The target, a polymerase nucleotidyl transferase domain-containing protein: MTKIEKIKTRLREQVSYLKKQYHIKTLGIFGSYVRGEETPNSDLDILVEFESEYHFGLLTFCRLENYLSDLLGVQVDLVMKDSLKPKIGEQILSEVIYL

The starting antibody Fv: VH: QVQLQQSGAELAKPGASVNLSCKASGYTFTDFDIHWVKQRPGQGLEWIGYIDPYNGEKSYNQQFKDKATLTADKSSSTAYMQLSRLTYEDSSVYYCARFDYYRSPFYKRSVVWGTGTTVTVSS VL: DVLMTQIPLSLPVSLGDQASISCRSSQNLSNRFSNTYLEWYLQKPGQSPKLLIYKVSKRASGVPDRFSGSGSGTDFTLKISRVEAEDLGVYYCFQLQYLPPTFGSGTKLEIK

In silico complex, binder last:
């Protein structure tokens, strides 16, 4: 199995837990790992959207980001969908693989 | 422009309580946590706790859980910290701060600190 | 609680010098894959603290490139390549890896 295939498998195993525990609406992978351009030092980019009524703070965000990093065996950059700038957001949304 | 305006200096006696305010402007108050930090002269900074103004969720540093009470009023965009049973050790400057979370690698992290409120406890 | 120890407590410099400030944590703030939430703040006299560095080495908005952060595990360093007058004040490291978040004791950067 390729590294990205292992990552997808592990993340899919946790999707129900993550959606319930963190009120996640959508979860996806994008960036260098999706484009096949990753290096050994590349972070894994994960796009997240939370349910509209859910709110969380800095400490919860940090815990989730590091939970995912530990789970997947790679440093995760967790990116909120609602924080995307228009131009770069279009690029990300065109390549994202939702789980 | 994001600002956190804190209430003015407080002079109190031992055993009293004070209520410190932190009025937010320039952003949607309920979108971010408000954190509180104590600074004694010459002793650096101590994290007290935070409150999420959206739902009232809060957490305290254990050493402050019986000292500080955090609340927030959505209608006035104001966070509050009550300090109870004041002692001389509570004499400090108290800051509120909006600690933005790491939303995106495309934006640099920012932290906005309040103006600070000096509390002096003396008999 | 994670104890953050800063060295030195006071650092006298001449303008234009390089400065180096150490911060050591009582617990490992890194593991192989996680982010390390270690920050540096500057507090100038009479002012609120200002964020300089986050996640060990990332500069906050408006922070000049003469500031750099490095480190891992329990050992972290802030360097200023050429000290300017506006750099004087007290520097704090801050960890938010573990609850409660904790500050270092501070390092005062001052003129010789």
């Amino acid at each position: 199995m390729t590294k990205i295939e292992k990552i997808k498998t592990r993340l899919r195993e946790q999707v129900s837990y993550l959606k319930k525990q963190y009120h996640i609406k959508t979860l996806g992978i994008f960036g260098s790992y999706v484009r096949g351009e990753e290096t050994p030092n590349s972070d894994l980019d994960i796009l997240v959207e939370f349910e509209s009524e859910y709110h969380f703070g800095l400490l919860t965000f940090c815990r989730l980001e590091n939970y995912l990093s530990d789970l997947l065996g790679v440093q995760v950059d967790l990116v909120m969908k609602d924080s995307l700038k228009p131009k770069i957001g279009e690029q990300i949304l065109s390549e994202v693989i939702y789980l | 422009q994001v600002q956190l305006q804190q209430s003015g200096a407080e002079l109190a006696k031992p055993g009293a309580s004070v209520n410190l305010s932190c009025k937010a402007s320039g952003y949607t108050f309920t979108d971010f946590d408000i954190h509180w930090v104590k600074q004694r002269p010459g002793q650096g900074l101590e994290w007290i706790g935070y409150i999420d103004p959206y739902n009232g969720e809060k957490s305290y540093n254990q050493q402050f859980k019986d000292k500080a009470t955090l609340t927030a009023d959505k209608s006035s965009s104001t966070a509050y910290m009550q300090l109870s049973r004041l002692t001389y050790e509570d004499s400090s400057v108290y800051y509120c701060a909006r600690f933005d979370y790491y939303r995106s690698p495309f934006y640099k992290r920012s932290v906005v600190w309040g103006t600070g409120t000096t509390v002096t406890v003396s008999s | 609680d994670v104890l953050m120890t800063q060295i030195p407590l006071s650092l006298p410099v001449s303008l234009g010098d390089q400065a180096s400030i150490s911060c050591r944590s009582s617990q490992n703030l890194s593991n192989r894959f996680s982010n390390t939430y270690l920050e540096w703040y500057l507090q100038k006299p009479g002012q609120s603290p200002k964020l300089l560095i986050y996640k060990v080495s990332k500069r906050a908005s408006g922070v000049p490139d003469r500031f750099s952060g490095s480190g891992s595990g329990t050992d972290f360093t802030l360097k200023i390549s050429r000290v300017e007058a506006e750099d004087l004040g007290v520097y704090y490291c801050f960890q938010l890896q573990y609850l409660p978040p904790t500050f270092g004791s501070g390092t005062k950067l001052e003129i010789k």

The site ran from a target loop at His55 along a helix, hydrophobic at Leu58, Leu59 and Phe61 and polar at Glu65 and Asn66. It continued across a strand bearing Val79 and Met80 to Ile88 and Ile92. Antibody residues carry the prefix VH or VL, unprefixed residues belong to the target, and numbering is sequential along each chain. All structures and changes in binding were computed from modelled interfaces, not measured. Each trial began from the parent, the best design up to that point.

## Trial 1: VH 54 and VL 96

Valine went in place of VH Tyr54, which lay against His55, and methionine in place of VL Leu96, which met Leu58 and Leu59. The variant ranked lower. It gave no reliable pose, so the cost could not be traced to either swap.

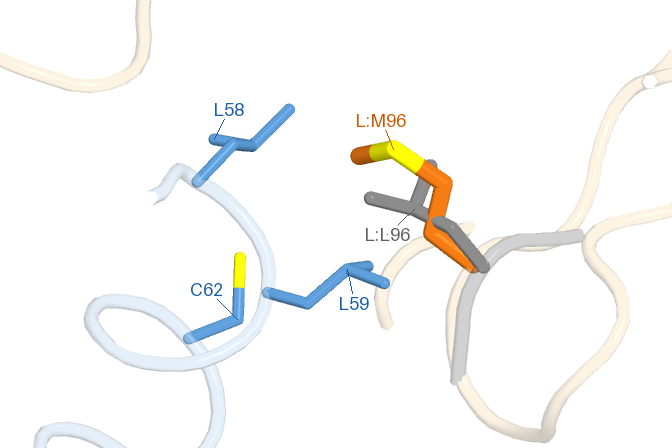
Methionine in place of VL Leu96 near Leu58, Leu59 and Cys62, with the old side chain gray, the new one orange and target residues blue. Here and below, any dashes link polar atoms that lie close in one sampled model; the discussion ignores those that don't recur across predictions.

## Trial 2: VH 101

Phenylalanine was tried in place of VH Tyr101, which touched Phe56, Leu58 and Met80. Predicted affinity was about the same, and the parent was kept. The new ring held those contacts and added Gly57, suggesting that the hydroxyl contributed little.

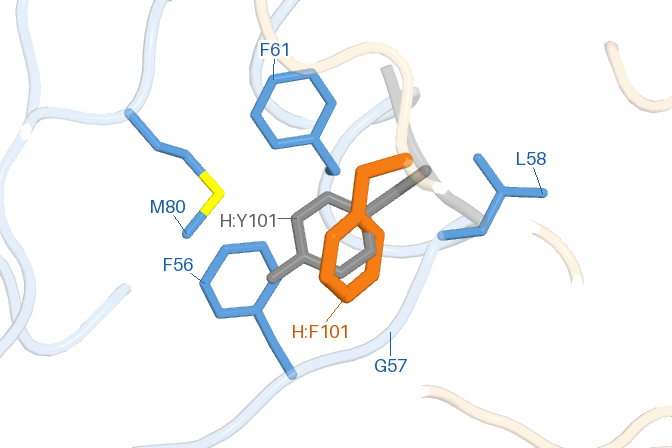
Phenylalanine in place of VH Tyr101, beside Phe56, Gly57, Leu58 and Met80.

## Trial 3: VH 50 and VH 102

This trial put phenylalanine in place of VH Tyr50, a neighbour of Leu59, and serine in place of VH Tyr102, which covered Leu58, Phe61 and Cys62. Computed binding went down. Serine may have left that hydrophobic patch uncovered, but no dependable structure emerged to show it.

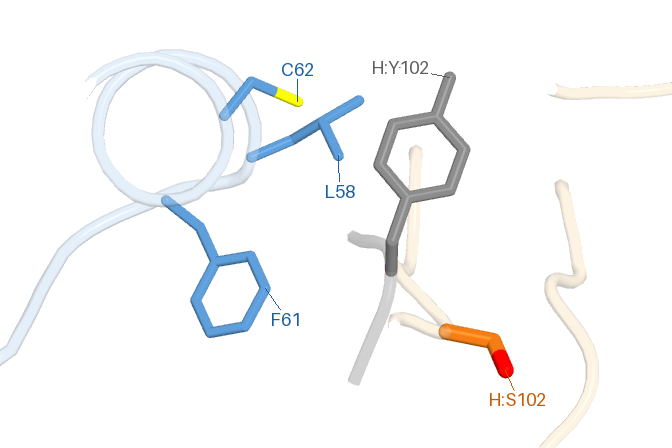
Serine in place of VH Tyr102, with Leu58, Phe61 and Cys62.

## Trial 4: VH 104 and VL 99

Threonine stood in place of VH Ser104, which grazed Val79 and Ser83, and tyrosine in place of VL Leu99, which grazed Leu59 and Arg63. Predicted affinity decreased. Both swaps added bulk, but the pose was too uncertain to explain the loss.

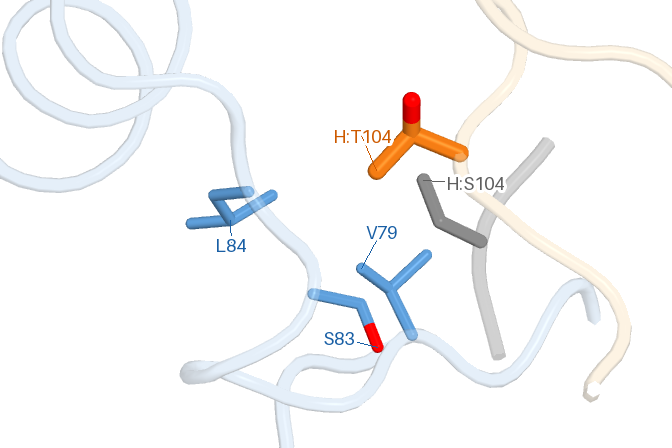
Threonine in place of VH Ser104, near Val79, Ser83 and Leu84.

## Trial 5: VH 102 and VL 96

Lysine went in place of VH Tyr102, over Leu58, Phe61 and Cys62, and asparagine in place of VL Leu96, against Leu58 and Leu59. The design ranked far lower. It could not be placed with confidence, though charged and polar groups probably suited this nonpolar surface poorly.

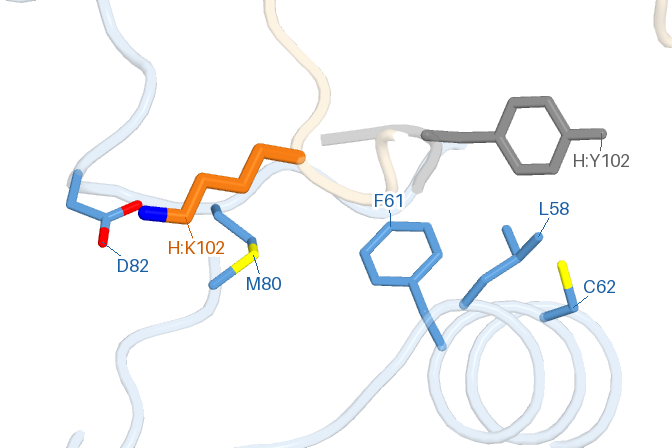
Lysine in place of VH Tyr102, laid onto the parent's pose near Leu58, Phe61 and Cys62.

## Trial 6: VH 100 and VL 35

The swaps were asparagine in place of VH Asp100, which scarcely reached Leu58, and serine in place of VL Asn35, which hydrogen-bonded to Glu65, Asn66, Gln75 and the Val76 backbone. Computed binding went down sharply. No trustworthy pose resulted, but serine was plausibly too short to bridge the partners of an amide.

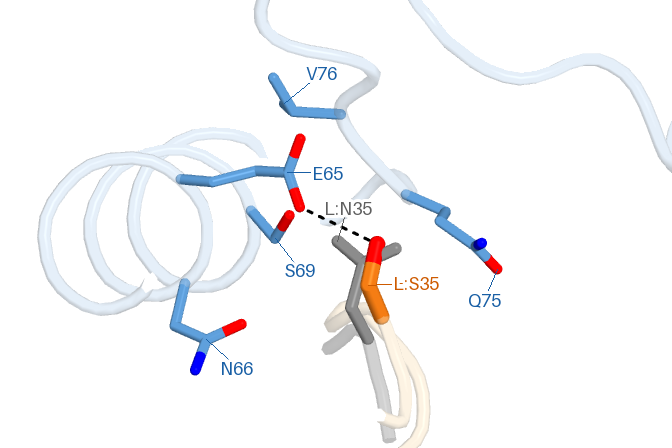
Serine in place of VL Asn35, among Glu65, Asn66, Gln75 and Val76.

## Trial 7: VH 105 and VL 33

Lysine was tried in place of VH Pro105, which rested on Val79, with tyrosine in place of VL Phe33, which lay on Ser69, Gly73 and Val74. Predicted affinity increased, and this design became the parent.

VH Lys105 formed a salt bridge with Asp45 and lay along Asp77, hydrogen-bonding to it through its own backbone. Nearby, VH Phe106 gained Val79, and VH Tyr107 gained Leu84 and a bond to the Lys85 backbone. VL Tyr33 kept the old ring's contacts. A positive charge and a backbone NH, both absent from proline, probably suited the acidic patch, although neither swap was tested alone.

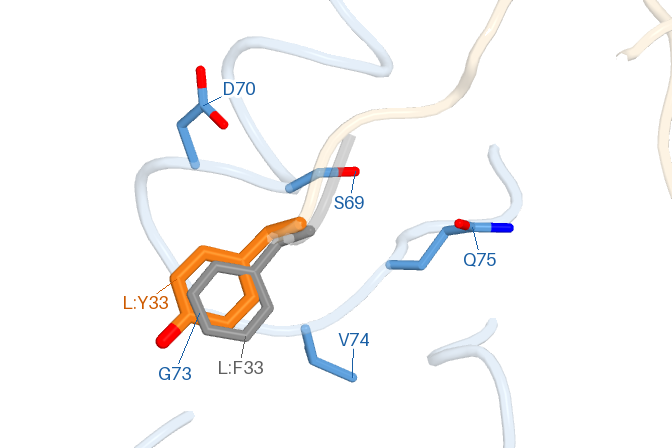
Tyrosine in place of VL Phe33, beside Ser69, Gly73 and Val74.

## Trial 8: VH 33 and VL 37

Tyrosine went in place of VH Asp33, now only brushing Gly57 and Leu58. Tryptophan went in place of VL Tyr37, which touched Cys62 and Asn66 and hydrogen-bonded to Glu65 and the Cys62 backbone. Predicted affinity was much lower.

VH Tyr33 met Gly57, while VL Trp37 touched Cys62 but made neither hydrogen bond. VH Tyr102 also lost Leu58, Phe61 and Cys62. The larger rings may have disturbed the fit along the helix.

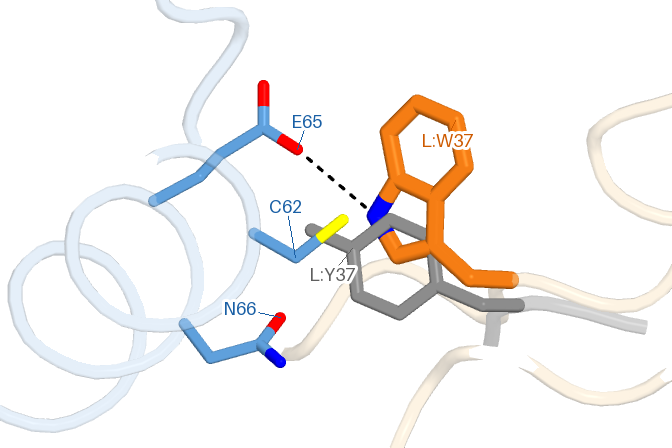
Tryptophan in place of VL Tyr37, with Cys62, Glu65 and Asn66.

## Trial 9: VH 33 and VL 33

Glutamate in place of VH Asp33, at the edge of Gly57 and Leu58, accompanied phenylalanine in place of VL Tyr33, on Ser69, Gly73 and Val74. The pair ranked lower.

The glutamate touched Gly57 and bonded to the Leu58 backbone, and the ring kept its partners. Losses elsewhere may have outweighed the new bond: VH Tyr50 left Leu59, VH Tyr107 left Leu84, and VH Arg109 left Leu58.

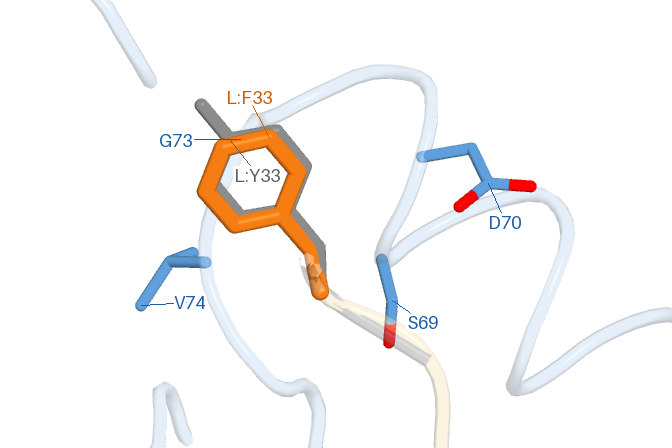
Phenylalanine in place of VL Tyr33, near Ser69, Asp70, Gly73 and Val74.

## Trial 10: VH 101

Asparagine was put in place of VH Tyr101, which in this parent contacted Leu58, Phe61 and Met80. Computed binding hardly moved, and the parent stayed. The amide bonded to the Phe56 backbone and touched Gly57. That bond may have offset the lost ring, though contacts also came and went elsewhere.

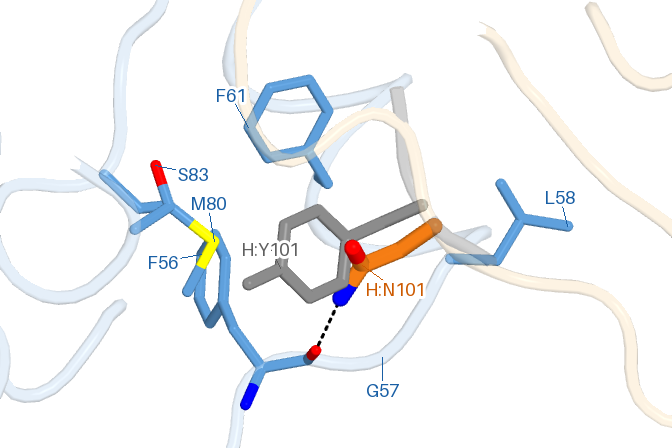
Asparagine in place of VH Tyr101, with Phe56, Gly57, Leu58, Phe61 and Met80.

## Trial 11: VH 102 and VH 103

Isoleucine went in place of VH Tyr102, on Leu58, Phe61 and Cys62, and valine in place of VH Arg103, which skimmed Phe61, Leu78 to Met80, and Ser83. Predicted affinity decreased. The valine reached Leu58, but the isoleucine made only glancing contacts. Hydrophobicity alone may not have replaced a broad aromatic face.

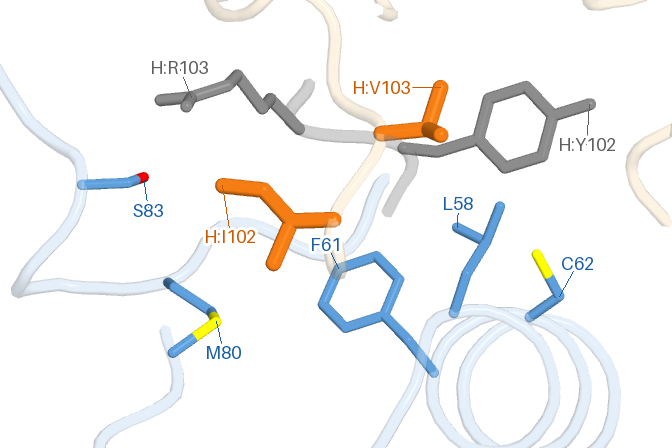
Isoleucine and valine in place of VH Tyr102 and VH Arg103, near Leu58, Phe61 and Met80.

## Trial 12: VH 107 and VL 35

Lysine stood in place of VH Tyr107, which lay along Ser83 to Lys85 and bonded to their backbone. Tyrosine stood in place of VL Asn35, the link to Glu65, Asn66, Gln75 and Val76. The variant ranked far lower. Its pose was unresolved, but a bulky ring seemed unlikely to fit that compact polar network.

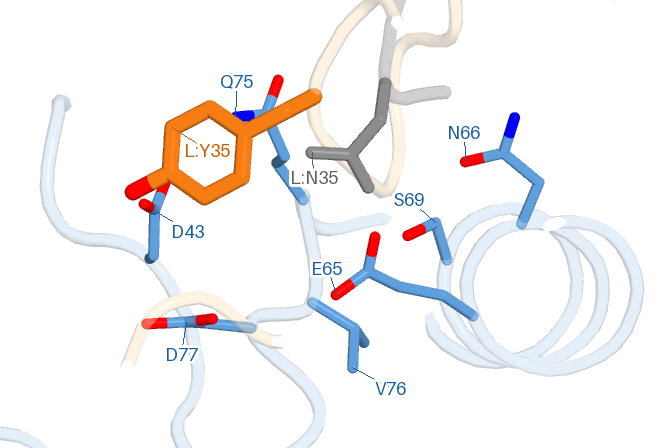
Tyrosine in place of VL Asn35, laid onto the parent's pose among Glu65, Asn66, Gln75 and Val76.

## Trial 13: VL 33 and VL 96

This trial combined phenylalanine in place of VL Tyr33, on Ser69, Gly73 and Val74, with alanine in place of VL Leu96, on Leu58. Computed binding went down steeply.

The ring's contacts persisted, but alanine lost Leu58 and only brushed Leu59, and VL Ser34 lost a hydrogen bond to Asp70. The drop exceeded that of trial 9, which shared the phenylalanine, suggesting that shortening the leucine was costly.

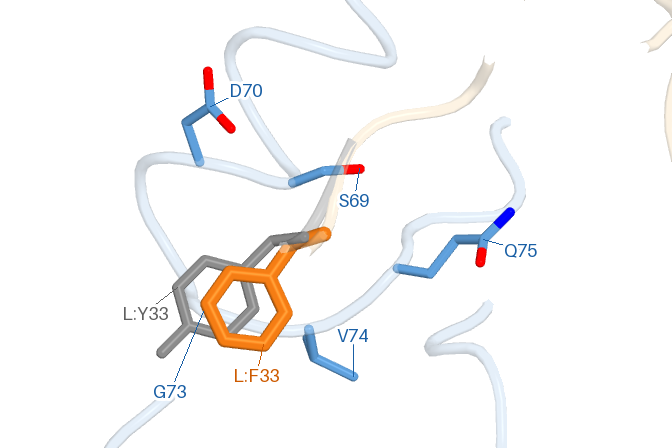
Phenylalanine in place of VL Tyr33, with Ser69, Asp70, Gly73, Val74 and Gln75.

## Trial 14: VH 103 and VH 107

Phenylalanine went in place of VH Arg103, loosely set against Phe61, Leu78 to Met80, and Ser83. Valine went in place of VH Tyr107, which held Ser83 to Lys85. The design ranked higher and became the parent.

VH Phe103 settled on Leu58, while VH Val107 barely reached Ser83. VH Tyr102 traded Leu58 and Cys62 for Met80 and Ser83, and VH Phe99 left Leu58. The rearranged rings may have covered the hydrophobic surface better, but the gain belonged to the two swaps together.

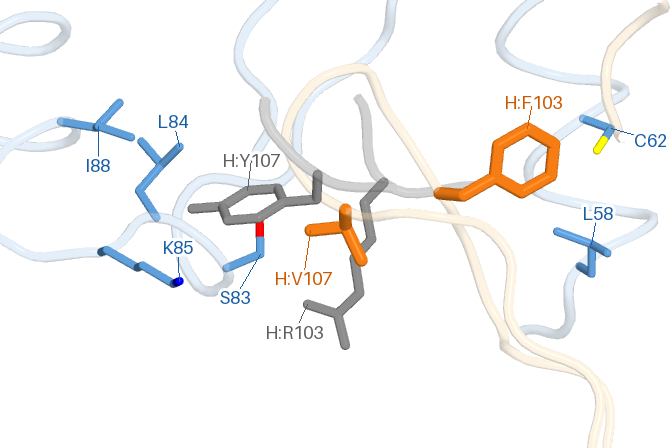
Phenylalanine and valine in place of VH Arg103 and VH Tyr107, with Leu58, Cys62, Ser83 and Lys85.

## Trial 15: VH 101

Asparagine was again tried in place of VH Tyr101, now against Phe56, Gly57 and Met80. Predicted affinity was higher, and the swap was carried forward.

The asparagine only skirted Phe56, Gly57, Leu58 and Phe61, so its contacts did not explain the gain. Since the same swap had been neutral in trial 10, a smaller residue perhaps helped only once VH Phe103 and VH Val107 had altered the loop.

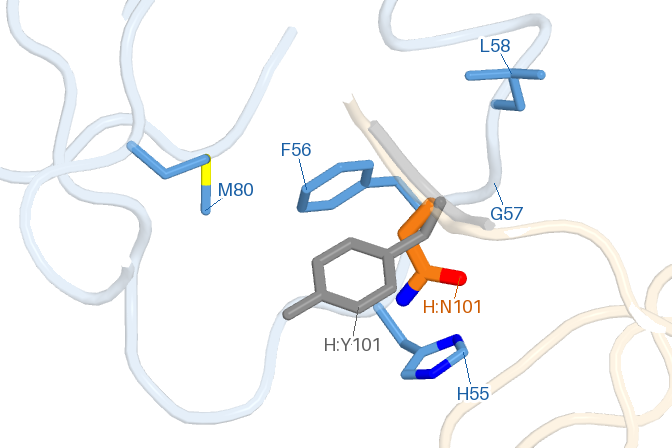
Asparagine in place of VH Tyr101, near His55, Phe56, Gly57, Leu58 and Met80.

## Trial 16: VH 104 and VL 37

Tyrosine went in place of VH Ser104, now resting on Val79, and tryptophan in place of VL Tyr37, still bonded to Glu65 and the Cys62 backbone. Predicted affinity decreased greatly.

VH Tyr104 met Ser83, and VH Phe106 lost Phe30 and Val79. VL Trp37 touched Leu58 and Cys62 but, as in trial 8, lacked both hydrogen bonds. This pointed to a role for the tyrosine hydroxyl, although the tryptophan was never tested alone.

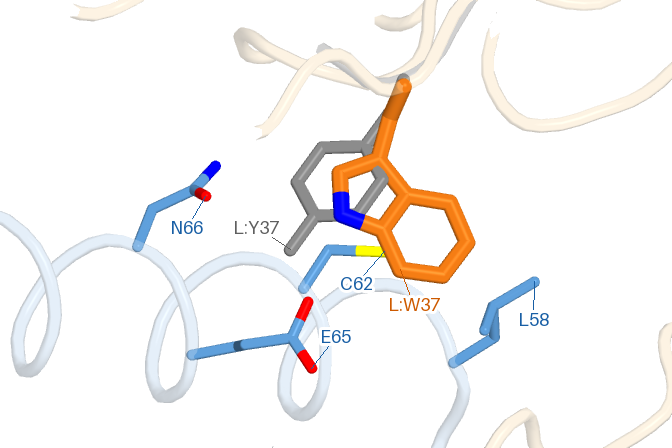
Tryptophan in place of VL Tyr37, beside Leu58, Cys62, Glu65 and Asn66.

## The resulting design

The best design came from trial 15 and ranked far higher than the start, with a confidently predicted interface. It carried VH Asn101, VH Phe103, VH Lys105, VH Val107 and VL Tyr33.

Its sequence: VH: QVQLQQSGAELAKPGASVNLSCKASGYTFTDFDIHWVKQRPGQGLEWIGYIDPYNGEKSYNQQFKDKATLTADKSSSTAYMQLSRLTYEDSSVYYCARFDNYFSKFVKRSVVWGTGTTVTVSS VL: DVLMTQIPLSLPVSLGDQASISCRSSQNLSNRYSNTYLEWYLQKPGQSPKLLIYKVSKRASGVPDRFSGSGSGTDFTLKISRVEAEDLGVYYCFQLQYLPPTFGSGTKLEIK

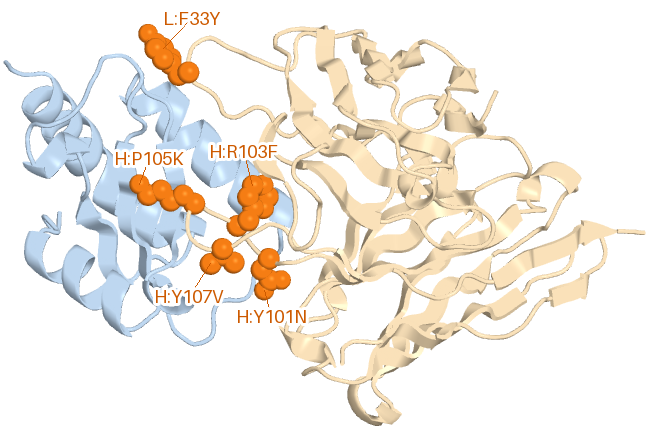
The whole final complex, with the target pale blue, the antibody pale orange and side chains that differ from the start as orange spheres.

## What the target asked of a binder

The predictions favored large nonpolar side chains over the hydrophobic surface: VH Tyr102 on Phe61 and Met80, VH Phe103 and VL Leu96 on Leu58, VH Tyr50 on Leu59, and VH Phe106 among Phe30, Val79, Leu84, Ile88 and Ile92. VH Asp52 and VH Tyr54 held His55, and VL Tyr33 covered Ser69, Gly73 and Val74. Rings were dispensable at VH 101 and VH 107 in the final loop.

At the polar patches, the predictions favored matched partners: asparagine at VL 35 and tyrosine at VL 37 around Glu65 and Asn66, with VL Lys55 opposite Glu65 and VH Lys105 opposite Asp45 and Asp77.

They disfavored nonaromatic residues at VH 102, tryptophan at VL 37, larger residues at VH 33 or VH 104, and replacement of VL Asn35 or VL Leu96. Each of these cautions rested on paired swaps, so they are recurring patterns rather than isolated effects.